A protein surface that mixes exposed hydrocarbon with charged and polar groups sets a binder two tasks: to cover the nonpolar patches closely, and to supply partners for the polar groups it takes out of water. Such a surface is found on the Crinkler effector protein N-terminal domain-containing protein of Rickenella mellea, approached here with an antibody Fv. All structures and binding outcomes below are computed predictions, and none comes from an experiment.

Target sequence: MATPVGLIAHLPGEEEPFYVEVDLSALISGLKSKVQEARKHTALNGVHPDDLNLWKLEPPMRTVDLCARLSEMDISEFGVEMPSEDPVLNWFPTQPTSCVHFVVELGHFM

Starting Fv: VH: QVQLVQSGSEVKKPGASVTVSCKASGYKFLFTYVHWVRQAPGQGLEWIGWIRVLNSEANYGQKFEDRVSMTRETSISTAYMELRSLRSDDTAVYYCLTFMFSDSGIKSYWGQGTLVTVSS VL: DIQMTQSPSTLSASVGDRVTITCRASQTISDSLAWYQQKPGKAPNILIYKADFLANGVPARFSGGGSGTEFTLTISGLQPDDFATYYCQQSYSSPSTFGQGTKVEIK

Co-folded model of the target and the binder:
């Protein structure tokens, strides 16, 4: 039986993070699909899941702390890009607490 | 309000280099790609390459790969394109641009363009 | 490189007409096709992405179609504001490439 994990995502340009659920047995490509589905009627309308890059935050942080860090540092200093072919379980083996867990980046689009 | 402001026009001699800057404001610069596109006078559009602001990864058109460098400075929200070994057929308007999510789909934002003239 | 060929090169039409611009790719690009509008003296702006999605703020009289190697941009009920040059662009394979452009002239 699939065991879901609940994750909190930040989409740059939005004030509020948003919640997605994904099966631990899924790949990160499946998480991208859940992200797109969650925002498909607004910011991700017409955006294919494969056009999304997801960055796990290490550690998870509130949106205000993320914004402060990003103004001073490269995200690679506190985040790691999750390859599409990796299992979700490799990146989120347990249910994380209430903070932003990953950031959504639009791919190059061109 | 989203804005990309480019550096001013340049006149160069063949063999020189030029650097065009692109200062972003009104959005999360770090989570975007900056593309560079040029347009020779009376001609169509030509893609040069992109830089991924988040990590400085860049992808250049093969035609430009040996002569172009794209960089960025996140502390001042500015992208740069350097074109080296200029020749007369590099005379063009150079644009920076980005794509972003918006309420009902994707939107493009373009700089005002920078004319680079290469003449002997 | 993937070559993008537009037709016609120039098109003259009246206000209210329905016009169609065609873009053909030299090999399949799936649906990775965008359309741009450029008015004289200005930067281009995206109209259509992924072959048939309207970009933000684009009037509903614009529509895109096609997939694979043949794509269309249609303007239904041409307006004076639609006088411009239109470019298709593929993002399927590096280097990204543009069509040569189609100039639409209003009579």
């Amino acid at each position: 039986m699939a065991t879901p994990v609940g994750l909190i995502a930040h989409l740059p340009g939005e004030e509020e993070p948003f919640y997605v659920e994904v099966d631990l047995s899924a790949l990160i490509s499946g998480l991208k699909s859940k992200v797109q589905e969650a925002r498909k009627h607004t910011a991700l309308n017409g955006v294919h899941p494969d056009d999304l890059n997801l960055w796990k935050l290490e550690p998870p942080m509130r949106t205000v702390d993320l914004c402060a860090r990003l103004s001073e540092m490269d995200i690679s200093e506190f985040g790691v890009e999750m390859p599409s072919e990796d299992p979700v379980l490799n990146w989120f083996p347990t249910q994380p607490t209430s903070c932003v867990h990953f950031v959504v980046e639009l791919g190059h689009f061109m | 309000q989203v804005q990309l402001v480019q550096s001013g026009s340049e006149v160069k001699k063949p063999g020189a280099s030029v650097t065009v800057s692109c200062k972003a404001s009104g959005y999360k610069f770090l989570f975007t790609y900056v593309h560079w596109v040029r347009q020779a006078p009376g001609q169509g559009l030509e893609w040069i390459g992109w830089i991924r602001v988040l990590n400085s990864e860049a992808n250049y058109g093969q035609k430009f790969e040996d002569r172009v460098s794209m960089t960025r400075e996140t502390s001042i929200s500015t992208a740069y394109m350097e074109l080296r070994s200029l020749r007369s057929d590099d005379t063009a308007v150079y644009y920076c641009l980005t794509f972003m999510f918006s309420d009902s789909g994707i939107k493009s934002y373009w700089g005002q363009g920078t004319l680079v003239t290469v003449s002997s | 490189d993937i070559q993008m060929t537009q037709s016609p090169s120039t098109l003259s039409a009246s206000v209210g007409d329905r016009v169609t611009i065609t873009c053909r790719a030299s090999q399949t690009i799936s649906d990775s096709l965008a359309w741009y509008q450029q008015k004289p003296g200005k930067a281009p702006n995206i109209l259509i992405y992924k072959a048939d999605f309207l970009a933000n703020g684009v009037p509903a009289r614009f529509s895109g179609g096609g997939s694979g190697t043949e794509f269309t941009l249609t303007i239904s009920g041409l307006q004076p504001d639609d006088f411009a040059t239109y470019y298709c662009q593929q993002s399927y394979s590096s280097p990204s490439t543009f069509g040569q452009g189609t100039k639409v002239e209003i009579k």

Binder residues are marked HC (heavy chain) or LC (light chain) and numbered sequentially along each chain; unmarked residues belong to the target. Each design is built on, and compared with, the best so far, called the template.

The first design combines HC F31M and HC D103P and is predicted to bind more tightly than the starting Fv. In CDR-H1, HC Phe31 lies against Pro12, Leu70, Ile75 and Val103, whereas the flexible methionine meets Ile75 and Glu105. HC residue 103 only grazes Thr42 and Ala43 in either form, so any benefit of proline may lie in stiffening CDR-H3 or removing a charge. Both substitutions enter the template.

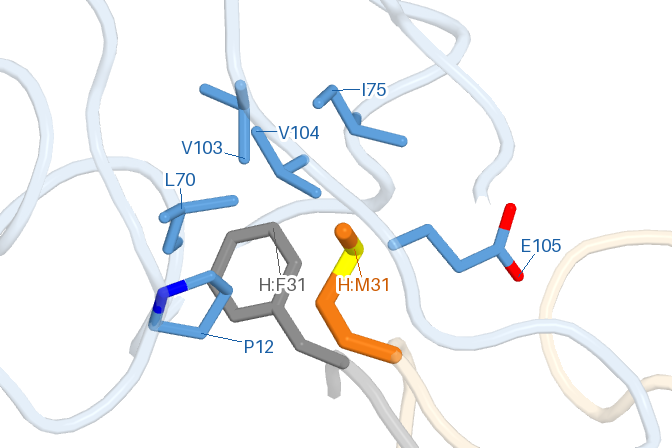
HC F31M near Pro12, Leu70, Ile75 and Glu105, with the old side chain gray, the new one orange and target residues blue. Here and below, any dashes link polar atoms that lie close in one sampled model; the text follows the consensus of the predictions, so the two can differ.

With HC W50S and HC F101V, predicted binding is weaker. Serine stays against His108 and adds a hydrogen bond to it. In CDR-H3, however, HC Phe101 reaches Leu11, Leu44, Leu52, Glu105 and Leu106, while valine touches only Leu11 and Ala43. A short side chain probably underfills this leucine-rich pocket.

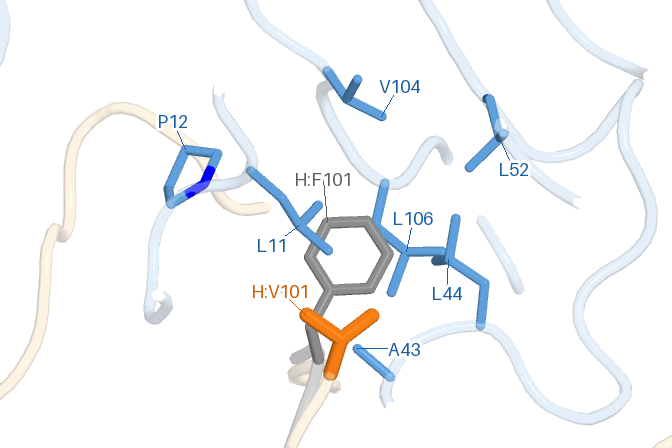
HC F101V among Leu11, Ala43, Leu44, Leu52 and Leu106.

The design carrying HC F99Y and HC I106L is predicted to bind far more weakly. Tyrosine keeps the phenylalanine's contacts with Phe109 and Met110, but brings a hydroxyl into nonpolar surroundings. Leucine, branched differently from isoleucine, retains Phe109 and loses Val47 and Leu106. The binder also shifts on the target.

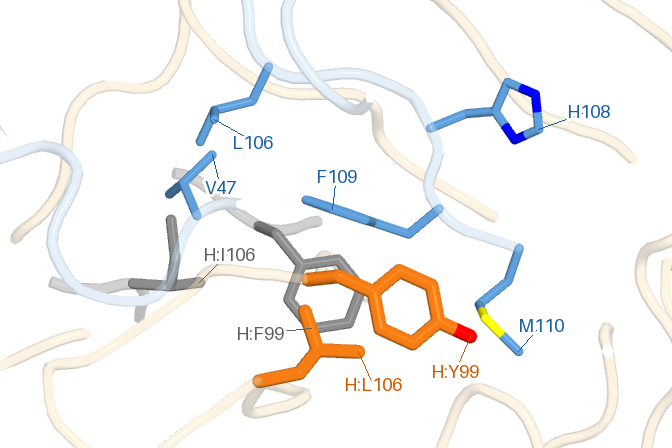
HC F99Y and HC I106L beside Val47, Leu106, Phe109 and Met110.

Pairing HC L30F with HC R52G also gives much weaker predicted binding. HC residue 30 trades Asp74 for Pro12. The likelier cost is in CDR-H2, where glycine cannot replace the salt bridges from HC Arg52 to Glu81 and Glu105. A new bridge between HC Arg72 and Asp74 evidently does not compensate.

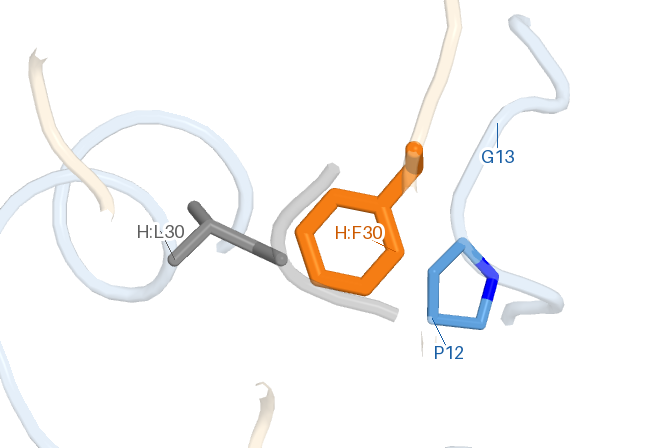
HC L30F near Pro12 and Gly13, with the old binder laid onto the new pose.

HC F101W together with LC K50Y yields a design predicted to bind more weakly. Tryptophan lies against Val47, Leu106 and Phe109 instead of reaching Leu11, Leu44 and Leu52, suggesting that it is too large for the pocket. In CDR-L2, tyrosine adds contact with Gly46 and Phe109 but exchanges the lysine's salt bridge to Asp51 for a hydrogen bond.

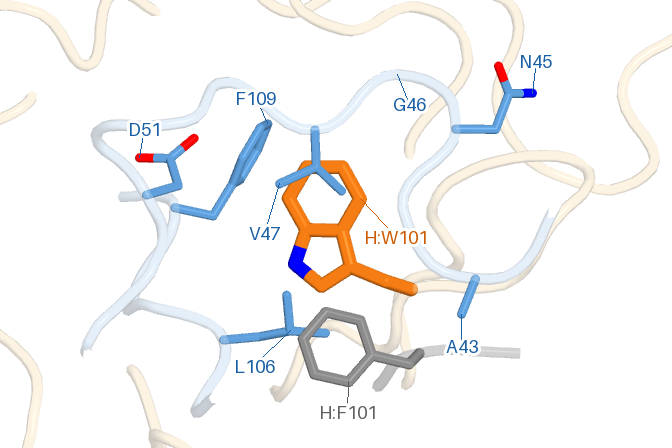
HC F101W near Val47, Leu106 and Phe109.

A design with HC L54A and LC S91G is predicted to bind far more tightly. Alanine keeps Trp55 while giving up Asp74 and Ile75, and glycine all but withdraws from Met110. Meanwhile HC Lys28 gains Pro12 and Cys67, and HC Leu30 gains Leu70. Removing bulk may let CDR-H1 settle closer, though neither substitution is tested alone. This design becomes the template.

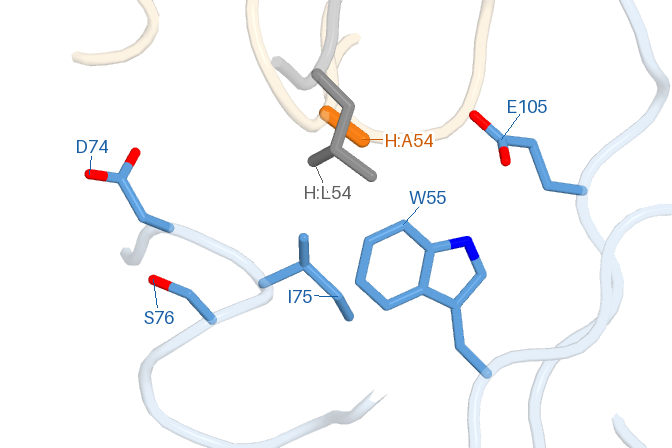
HC L54A beside Trp55, Asp74 and Ile75.

Introducing HC A54K and LC S96P weakens predicted binding sharply. Lysine still touches Trp55 but forms no salt bridge, and CDR-H1 loses contacts with Pro12, Leu70 and Asp74, consistent with a preference for a small residue at HC position 54. In CDR-L3, proline stays beside Met110 but cannot make the serine's hydrogen bond to its backbone.

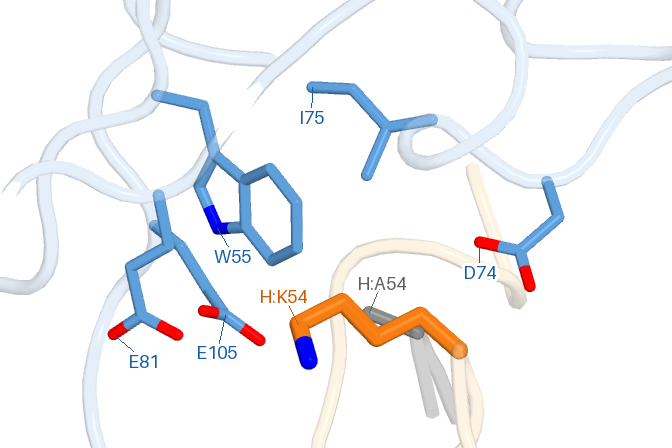
HC A54K with Trp55, Asp74, Glu81 and Glu105.

The combination of HC R52Y and LC Y49I is predicted to bind much more weakly. The model cannot place this binder reliably, so only the template's contacts offer clues. Tyrosine lacks the charge that pairs with Glu81 and Glu105. Isoleucine replaces a framework tyrosine that covers Gly46 and Phe109 and hydrogen-bonds to the Asn45 backbone.

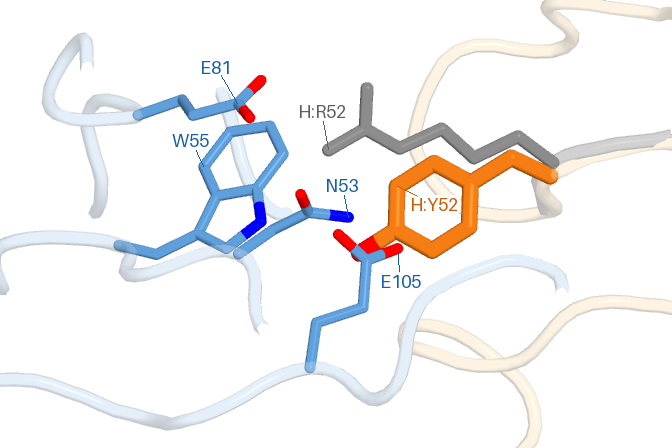
HC R52Y near Glu81 and Glu105, with the variant laid onto the template's pose.

For HC Y33P with LC Y49F, the prediction is weaker binding. Proline keeps Leu106 and Gly107 but loses Glu105, His108 and the tyrosine's hydrogen bond to Asn53. Phenylalanine preserves the ring contacts of LC Tyr49 without its bond to Asn45. Each substitution removes a hydroxyl that had a partner, which plausibly explains the decline.

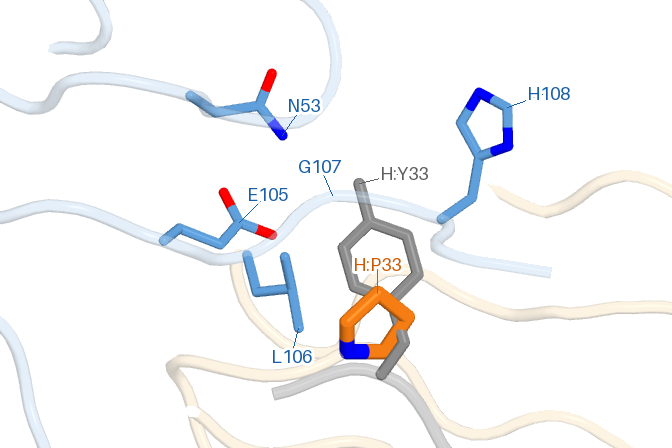
HC Y33P beside Asn53 and the stretch from Glu105 to His108.

When HC H35L accompanies LC D31Y, the design is predicted to bind far more weakly. HC His35 touches His108 and Met110 and hydrogen-bonds to the His108 backbone; leucine retains only Met110. LC Asp31 hydrogen-bonds to His48, whereas tyrosine finds no lasting contact. Polar partners are again lost on both chains.

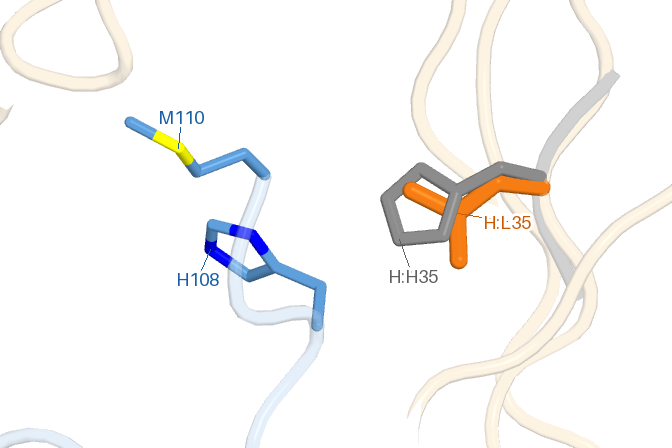
HC H35L next to His108 and Met110.

HC H35V plus HC F99Y likewise brings a large fall in predicted binding, and the binder's placement is uncertain. Valine has no side-chain donor for the His108 backbone, and tyrosine adds polarity where the template meets Phe109 and Met110. Either could disturb the hold on this end of the target.

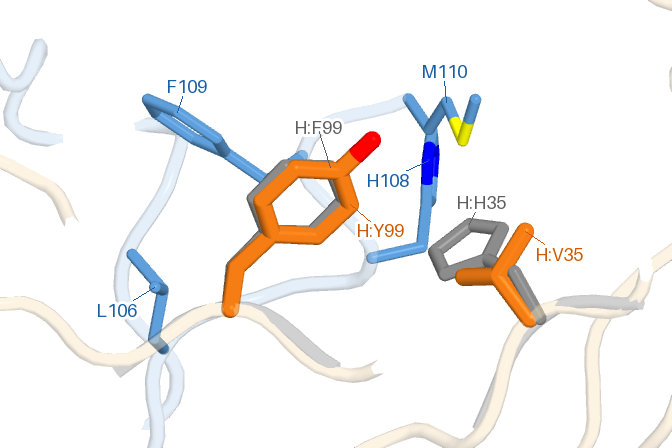
HC H35V and HC F99Y near His108, Phe109 and Met110, with the variant laid onto the template's pose.

The design bearing HC H35R and HC F101L is predicted to bind much more weakly. Arginine preserves the bond to the His108 backbone, yet both it and HC Trp47 lose Met110. Leucine holds Leu44 and Leu106 but misses Leu11, Pro12, Leu52 and Val104. Shape therefore seems to matter alongside hydrogen bonding and hydrophobicity.

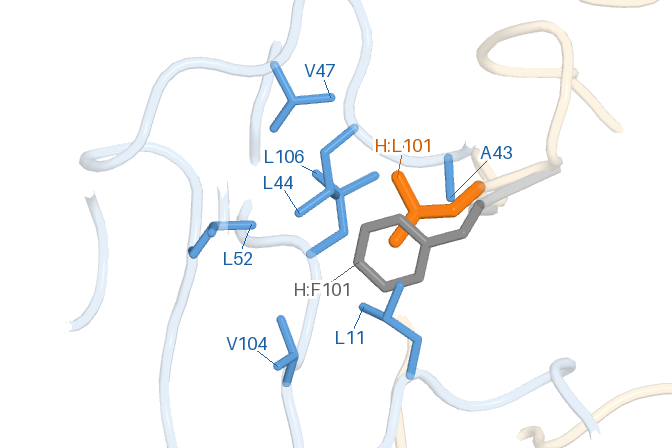
HC F101L among Leu11, Leu44, Leu52, Val104 and Leu106.

Far weaker binding is predicted for HC Y33L with HC F99L, and no dependable complex emerges. The substitutions remove the rings that meet the stretch from Glu105 to Met110, along with the hydroxyl for Asn53. Leucine probably cannot reproduce those broad, flat contacts.

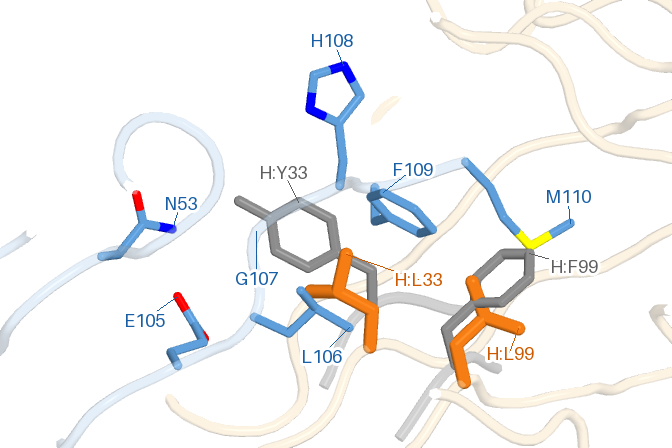
HC Y33L and HC F99L near Asn53, His108, Phe109 and Met110.

With HC Y33Q and HC F99Y, the design is again predicted to bind far more weakly, and its position is unresolved. Glutamine can form hydrogen bonds but offers no ring to Gly107 and His108. Every design containing HC F99Y fares badly, although a second substitution always clouds the cause.

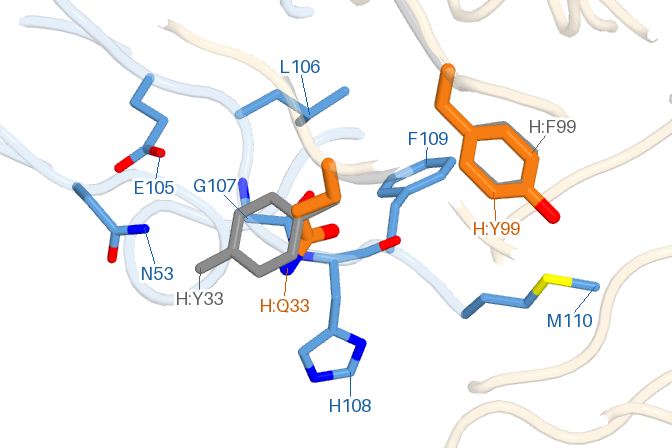
HC Y33Q and HC F99Y near Asn53, His108 and Phe109, with the variant laid onto the template's pose.

HC K28I and HC L30T produce a design predicted to bind more tightly. Isoleucine gives up the lysine's hydrogen bonds to Ser71 and the Cys67 backbone, and rests against Pro12, Leu70 and Ser71. Threonine only brushes Leu70, Met73 and Asp74, where leucine lay against Leu70, Asp74 and Ile75. Nonpolar cover may be worth more than hydrogen bonds at this edge. Both substitutions join the template.

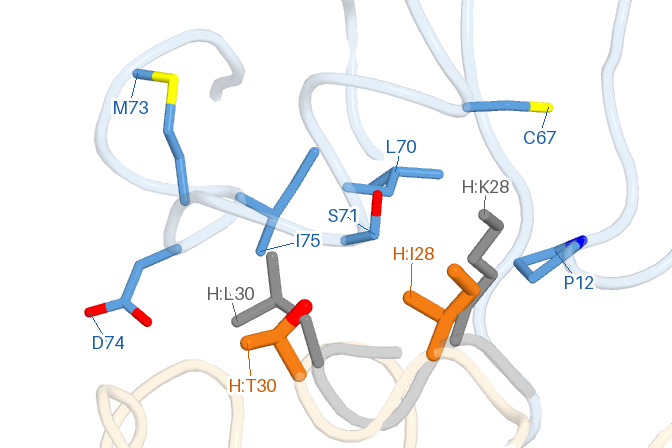
HC K28I and HC L30T near Pro12, Leu70, Ser71 and Asp74.

Adding HC S102A and HC I106L weakens predicted binding. Alanine, like serine, scarcely reaches Thr42 and Ala43. Leucine once more keeps Phe109 but loses Val47 and Leu106, and HC Phe101 loses Val104. The recurring loss suggests that isoleucine's branching fits this spot better.

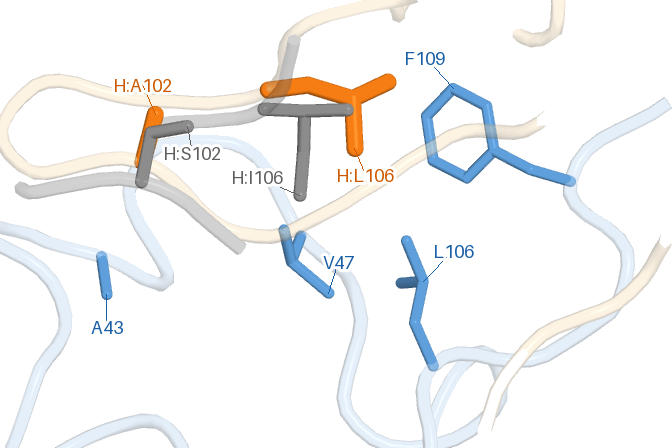
HC S102A and HC I106L near Ala43, Val47, Leu106 and Phe109.

The best design overall carries HC K28I, L30T, F31M, L54A and D103P with LC S91G. It has a confidently modelled interface and is predicted to bind far more tightly than the starting Fv.

Final Fv: VH: QVQLVQSGSEVKKPGASVTVSCKASGYIFTMTYVHWVRQAPGQGLEWIGWIRVANSEANYGQKFEDRVSMTRETSISTAYMELRSLRSDDTAVYYCLTFMFSPSGIKSYWGQGTLVTVSS VL: DIQMTQSPSTLSASVGDRVTITCRASQTISDSLAWYQQKPGKAPNILIYKADFLANGVPARFSGGGSGTEFTLTISGLQPDDFATYYCQQGYSSPSTFGQGTKVEIK

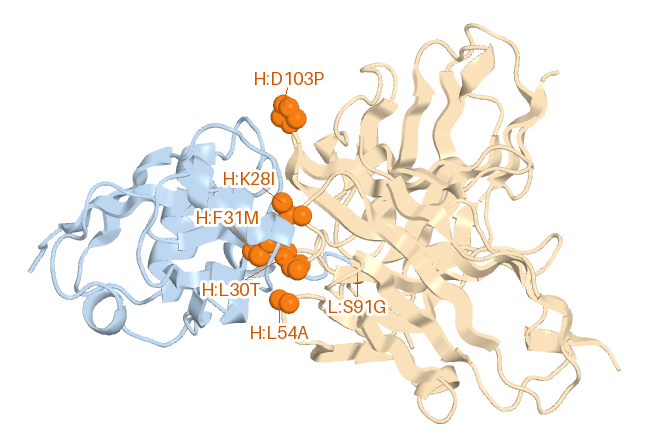
The final complex, with the target pale blue, the binder pale orange and side chains that differ from the start as orange spheres.

Because the substitutions come in pairs, preferences at single positions remain inferences. The predictions favor a closely fitted nonpolar core: HC Phe101 in the pocket of Leu11, Leu44, Leu52 and Leu106, HC Ile106 against Val47, and HC Phe99 against Phe109 and Met110. Around it they favor matched polar partners: HC Tyr33 for Asn53, HC His35 for the His108 backbone, LC Tyr49 for the Asn45 backbone, HC Arg52 for Glu81 and Glu105, and LC Lys50 for Asp51. Toward the edge they favor HC Ile28 and HC Met31 over Pro12 and Leu70, with small residues at HC positions 30 and 54 and LC position 91. They argue against resizing the core side chains, adding a hydroxyl at HC position 99, or removing the charges and hydrogen-bonding groups that surround the core.